# Side-chain replacements in a minibinder against a DUF2383 protein

Let's begin with the surface that the binder covered: a mostly helical face of a DUF2383 domain-containing protein from Sphingobacterium, where aromatic and aliphatic side chains lay among charged ones.

Here is the target: MENNINNPEIINDIIKINNDRIEGYKKAIELAHNHGLHELEPDFRKYVDQSQSFIADLTPYMELEGKEPTDGTMLSGKLFRAWMGIKVNVTGNDKKSLLESCEKGEDAFKATYKKVLEENTDELTPNVKNVLTMQLNKQLEAHDNIKMLRDNASL

And here is the starting binder, 84 residues long: LAEQLAEAERQAADLFAELRRHLAEVQAAPGMSEEERAEARARLERMAVEMDALFDLVNYLWLDYRMQERRENHGGRHGRHGRQ

A model of the two together, with the target as the first chain:
Amino acid sequence: MENNINNPEIINDIIKINNDRIEGYKKAIELAHNHGLHELEPDFRKYVDQSQSFIADLTPYMELEGKEPTDGTMLSGKLFRAWMGIKVNVTGNDKKSLLESCEKGEDAFKATYKKVLEENTDELTPNVKNVLTMQLNKQLEAHDNIKMLRDNASL
Amino acid sequence: LAEQLAEAERQAADLFAELRRHLAEVQAAPGMSEEERAEARARLERMAVEMDALFDLVNYLWLDYRMQERRENHGGRHGRHGRQ
């Protein structure tokens, strides 16, 4: 087996997208509360907790490289969250609009994990690849749930 | 690639500001005709489609940029600018 040489920049990119996911679902909880969509809040809280757990699982691998996990998010993520708030207020179906925004965020998350796993096979240890694969599988379940809720809101 | 990402982010911010201005104008005009309301809604919907497309572009460019930057910085201490 290759040594435990992980590229910490790759792991931090994954942590960054999880920070964006956490902040995205916190924004979604706020919007759901303000729009009377309280039935969505437990699922959104679950996905905040899920990404916090994902970061916790990756933090030891950053520490092995003498690095601290990022607490930052992307600039585009901040703008996207502001857009979520506007979009919900201007559409005729605030539940569907909110869930569409959540699904778009989940699409970006999925794309990031897949690209990292596909393009960095020699820059991550097998243990980290297994962790990321398990995290992606859990996120795909959340993505499917969000899609189902959105489709039901469209009816 | 970094420059393309920054431009896409700027375009998203500019469109967002324009959308906010348009929304404020619509909300401040309570005497709009039915036709005027329909036109305003259609414009907002077109702007929303553009916003979503810009966020897709930004995410694609960020991901592409990070993969290229990582290769140049980590791949055995090669030169900073490999090609192009």

Every structure and binding effect I'll describe was computed rather than measured. Each design made replacements in the binder that was best at that point, which I'll call the reference.

## F55M

Against the reference, F55M roughly tied on predicted affinity. On the binder's second helix, F55 had rested against target L79, F80 and W83. Methionine kept L79 and F80, so a long, flexible hydrophobic chain apparently sufficed. F55 stayed.

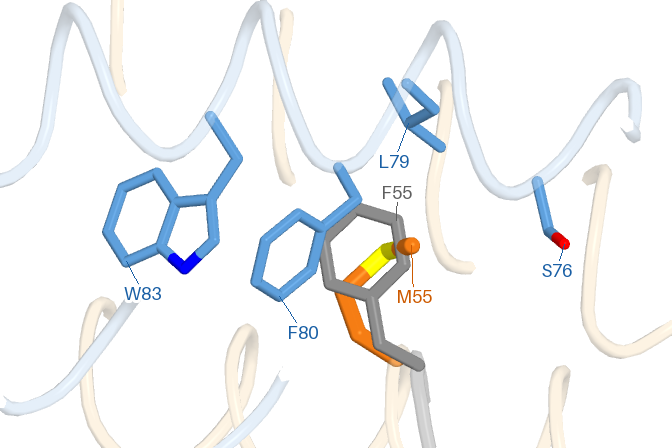
F55M beside target S76, L79, F80 and W83, with the old side chain gray, the new one orange and target residues blue. The close-ups each come from a single predicted structure, whose polar contacts are dashed; the text follows the consensus of the predictions, so the two can differ.

## N59I

With N59I, modelled recognition of the target was about equal to the reference's. Isoleucine kept this second-helix position against target A108 and added M74, but the extra contact brought no clear benefit. N59 remained.

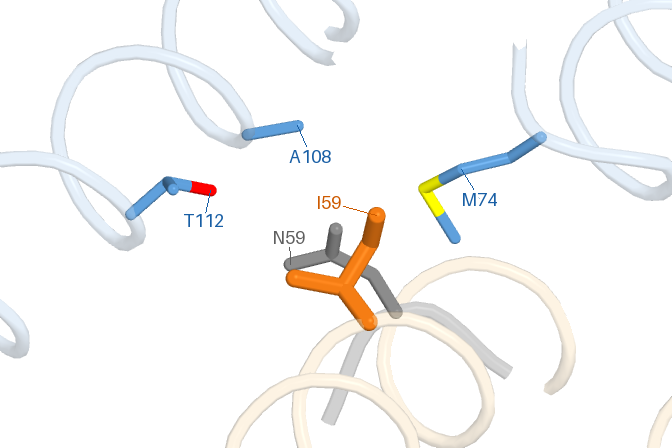
N59I with target M74, A108 and T112.

## D52Q

I'd call D52Q a loser for predicted binding. This second-helix aspartate had hydrogen-bonded to target W83, formed a salt bridge with K87 and touched K104. The variant could not be placed reliably, so I can only suspect the lost charge. D52 stayed.

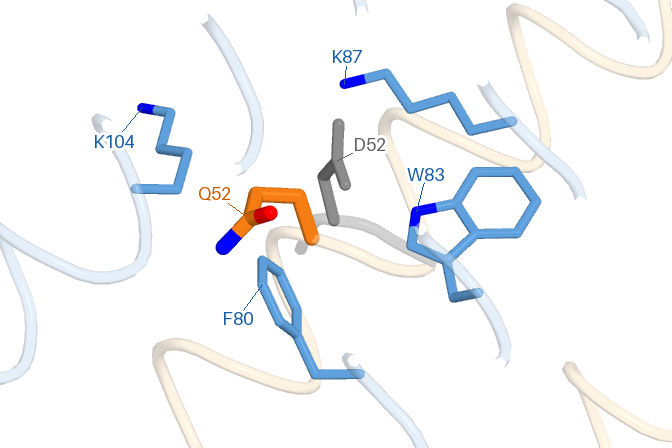
D52Q with target F80, W83, K87 and K104.

## L44Y

When L44Y was introduced, the predicted verdict was a large improvement. L44, on the second helix, had made no lasting contact, whereas tyrosine reached target W83 and V90, plausibly covering more of that hydrophobic patch. Binder W62 also gained target I17. This design became the reference.

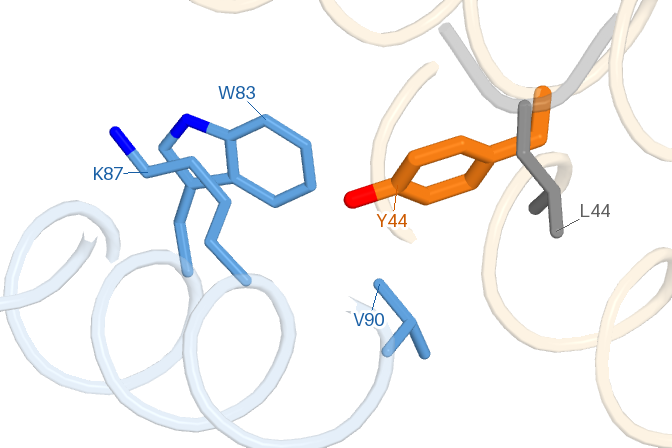
L44Y with target W83, K87 and V90.

## Y44F

Against the new reference, Y44F lost on computed affinity. Both rings lay against target W83 and V90, so the contacts did not explain the difference. The hydroxyl seemed to matter, and Y44 was kept.

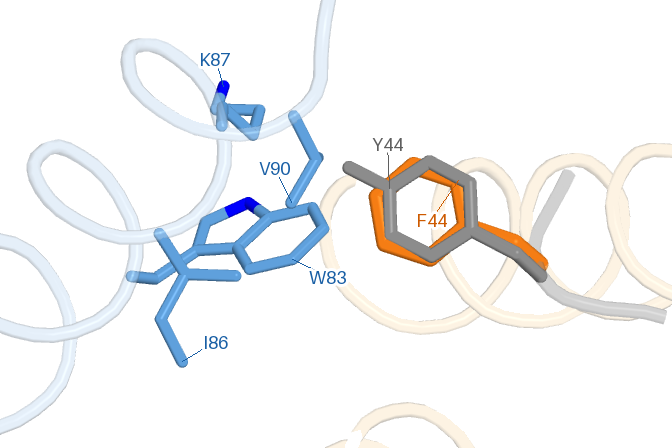
Y44F with target W83, I86, K87 and V90.

## R66E and R70L

With R66E and R70L, predicted recognition was poorer. Late in the second helix, both arginines had formed salt bridges with target D13. Those disappeared, and E66 put a like charge beside D13, a likely source of repulsion, though L70 still touched target E9 and I10. Neither replacement was kept.

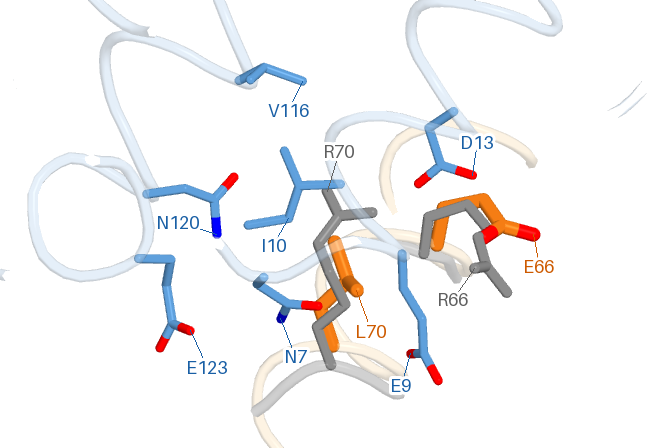
R66E and R70L with target residues including E9, I10 and D13.

## R20K

I'd call R20K neutral for predicted binding. On the first helix, either long, basic side chain leaned on target I86. Elsewhere, binder M67 gained target V116 while binder L19 lost target I86. The reference stood.

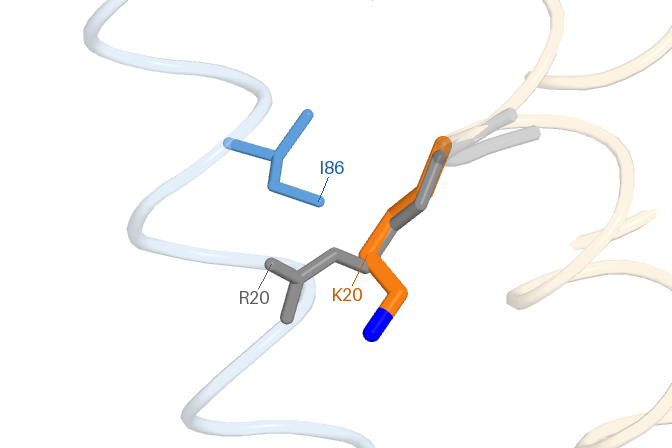
R20K with target I86.

## M51I and F55V

When M51I and F55V came in together, the computed verdict was severe impairment. Second-helix position 51 still met target W83, but V55 retained only F80 from the target patch of S76, L79, F80 and W83. Since methionine had been tolerated at 55, valine was perhaps too short, although M51I may have contributed. Both were dropped.

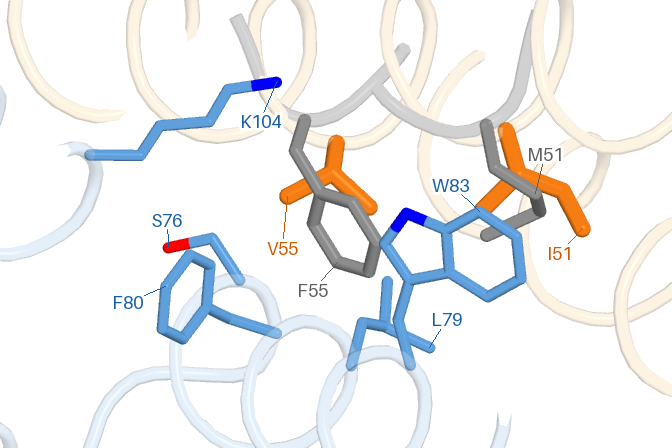
M51I and F55V with target S76, L79, F80, W83 and K104.

## R66Y and R70F

Against the reference, R66Y with R70F lost heavily on predicted affinity. Y66 still touched target D13, and F70 met target N7, I10, N120 and E123, but the salt bridges to D13 were gone. Aromatic packing seemed a poor trade for both charges, and the arginines stayed.

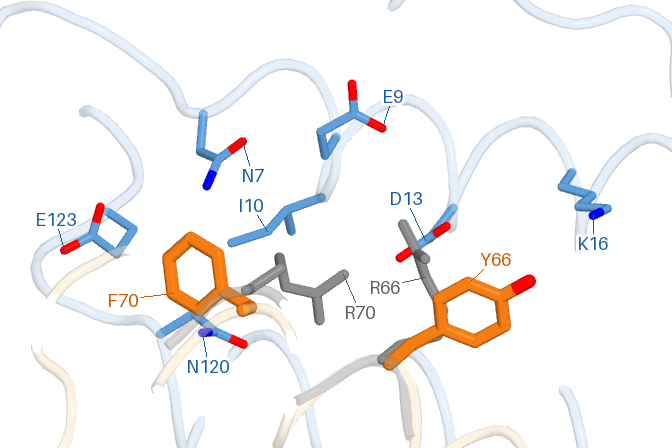
R66Y and R70F with target residues including N7, I10, D13, N120 and E123.

## A12G and L63E

With A12G and L63E, modelled recognition was far poorer, and no dependable bound arrangement emerged. First-helix A12 had only grazed target L79, while second-helix L63 had covered target A111, T112 and K115. Glycine can loosen a helix and glutamate is costly to bury, so either could have been responsible. Neither went forward.

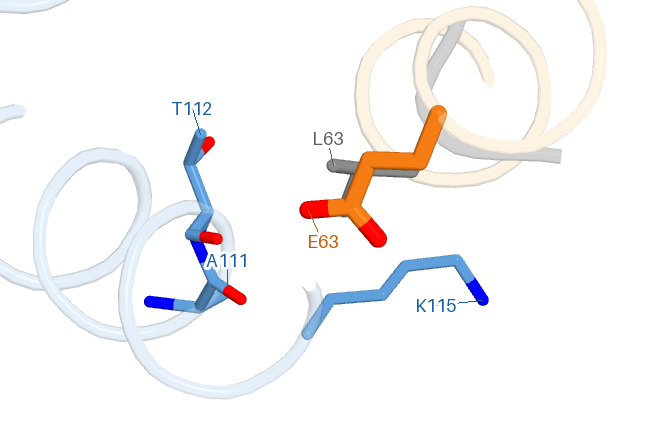
L63E with target A111, T112 and K115.

## L19R and W62N

I'd call L19R with W62N a heavy loser for predicted binding. First-helix L19 had contacted target W83 and I86, and second-helix W62 had spanned target D13, I17 and M74. The variant's placement was uncertain. Both replacements removed hydrophobic surface, a plausible cause, and both were discarded.

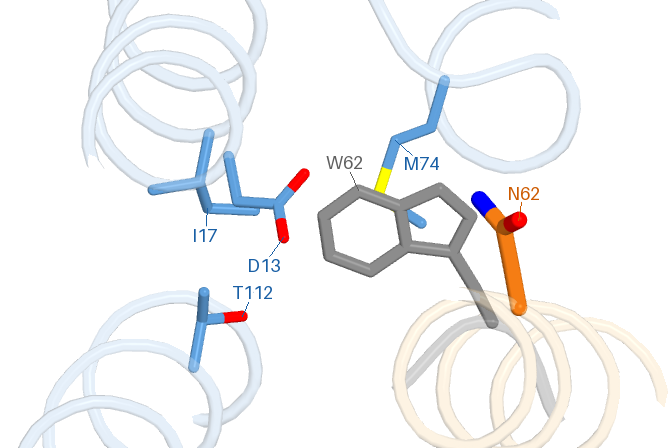
W62N with target D13, I17, M74 and T112.

## D52N

When D52N was introduced, the predicted verdict was impairment. Asparagine preserved the hydrogen bond to target W83 but lost the K87 salt bridge and the K104 contacts. Taken with D52Q, this suggested that the neighbouring lysines favored a negative charge. D52 remained.

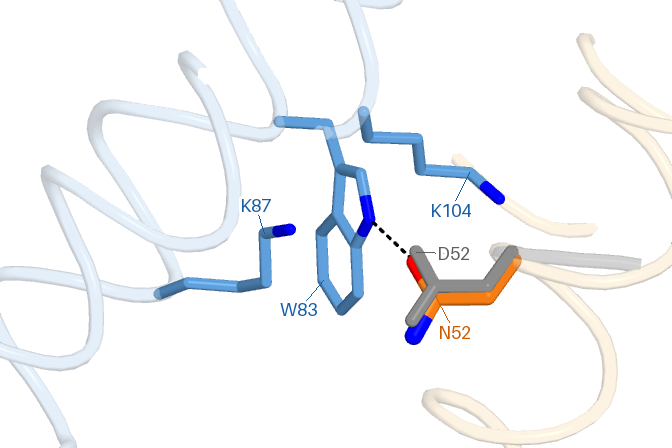
D52N with target W83, K87 and K104.

## F16L and D64E

Against the reference, F16L with D64E won on computed affinity. On the first helix, L16 kept target L79, W83 and I86 but gave up A82. Binder E9 and A13 gained target L75 and L79, respectively, perhaps because the smaller side chain let the helix settle closer. Second-helix E64 preserved a salt bridge to target K115. I can't divide the credit, and both entered the reference.

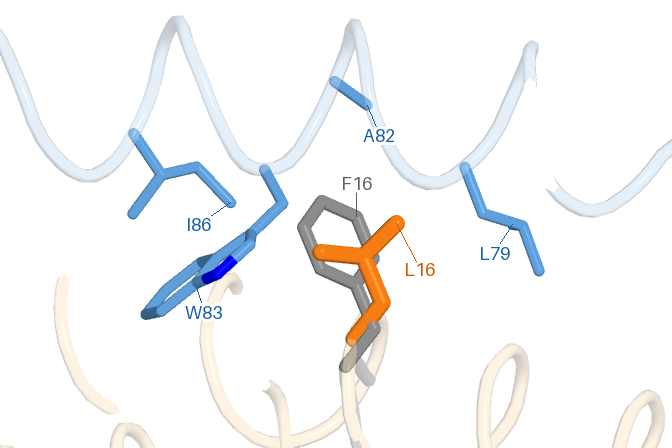
F16L with target L79, A82, W83 and I86.

## L63V

With L63V, predicted recognition about matched the new reference. Valine touched target T112 and K115 just as leucine had, suggesting that a shorter chain was enough here. L63 stayed.

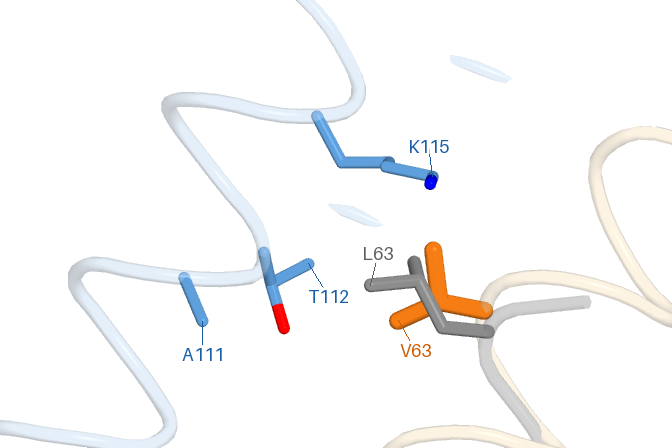
L63V with target A111, T112 and K115.

## M67L

I'd call M67L neutral for modelled binding. This second-helix position exchanged target K115 and V116 for E119, apparently an even trade. M67 was retained.

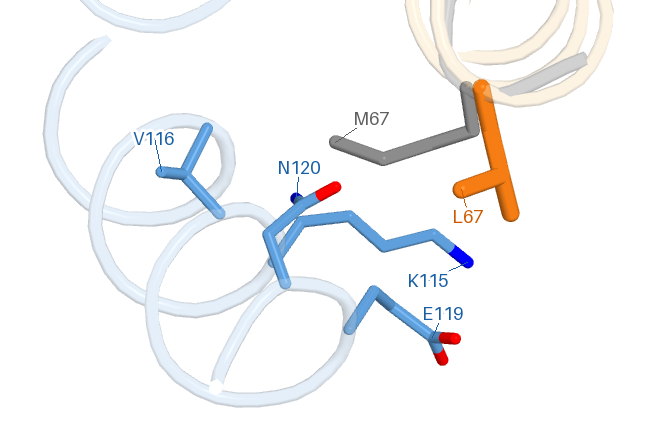
M67L with target K115, V116, E119 and N120.

## Y44H and L63M

When Y44H and L63M were introduced, the computed verdict was impairment. The smaller, more polar histidine lost target W83 and only brushed V90, while M63 kept target T112 and K115 and added A111. That pointed toward position 44 without isolating it. The reference held.

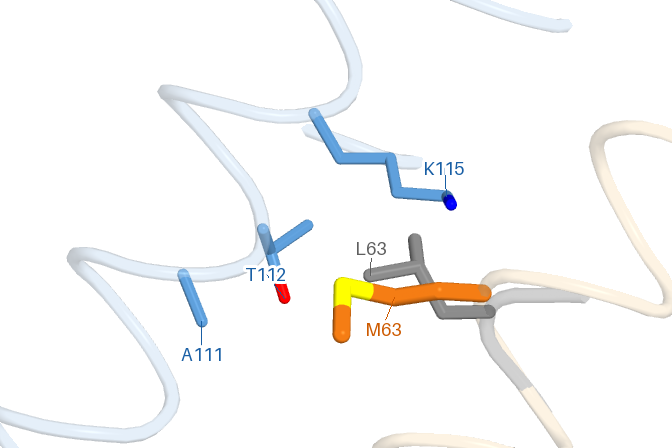
L63M with target A111, T112 and K115.

## R70Y

Against the reference, R70Y won on predicted affinity. Tyrosine traded the salt bridge with target D13 for a hydrogen bond and lay against target E9 as well as I10 and D13. Unlike the earlier replacements here, it came with R66 intact, so ring packing probably complemented the remaining charge pair. This became the reference.

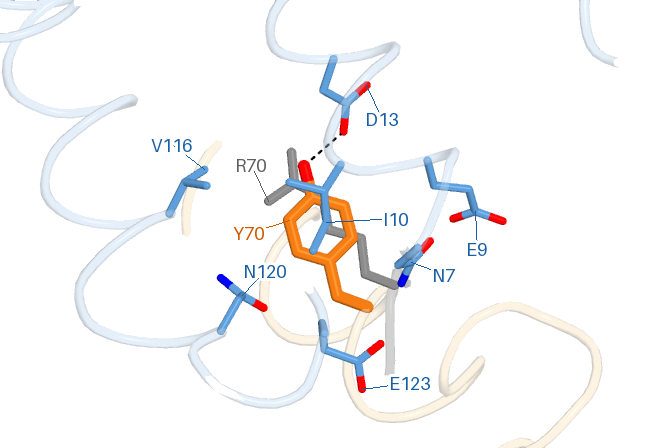
R70Y with target residues including E9, I10 and D13.

## D56A and L63K

With D56A and L63K, predicted recognition was essentially unchanged. Second-helix position 56 lost its salt bridge to target K104, but binder D52 switched its bridge from target K87 to K104, possibly compensating. K63 covered target A111, T112 and K115 as leucine had. Neither was adopted.

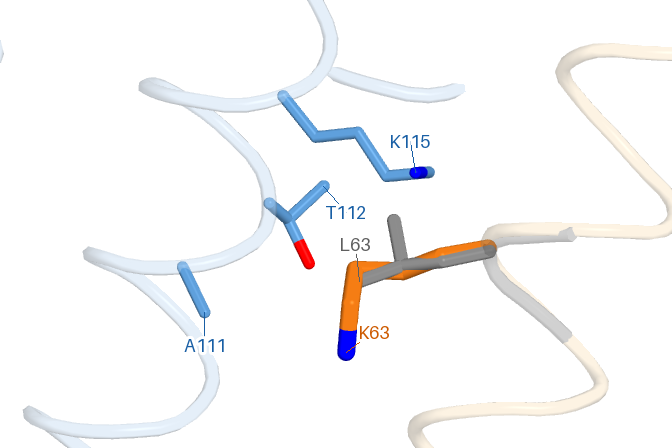
L63K with target A111, T112 and K115.

## L44Y, F16L, D64E and R70Y together

The best design carried these four replacements. Its interface was modelled with confidence, and its predicted binding was far better than the start's.

Here is its sequence: LAEQLAEAERQAADLLAELRRHLAEVQAAPGMSEEERAEARARYERMAVEMDALFDLVNYLWLEYRMQEYRENHGGRHGRHGRQ

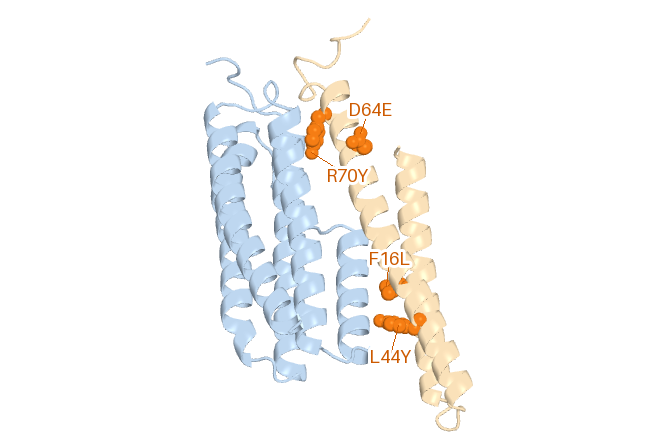
The final complex, with the target pale blue, the binder pale orange and side chains that differ from the start as orange spheres.

So what did this target want? The predictions favored a hydrophobic cover over target L79, F80, W83, I86 and V90, supplied by binder L16, L19, Y44, M51 and F55. Tyrosine did best among the residues tried at 44, while 55 accepted phenylalanine or methionine. Beside that patch, they favored aspartate at 52, near the target's lysines. Around target D13, they favored tyrosine at 70 with binder R66 and W62 retained, though those two were only tested in pairs.

Binder positions 20, 59, 63 and 67 tolerated some change. The predictions argued against neutralizing 52 or removing the arginines at 66 and 70 together. Less certainly, because the replacements were paired, they warned against short branched chains at 51 and 55, polar substitutes at 19 and 62, glycine at 12 and glutamate at 63.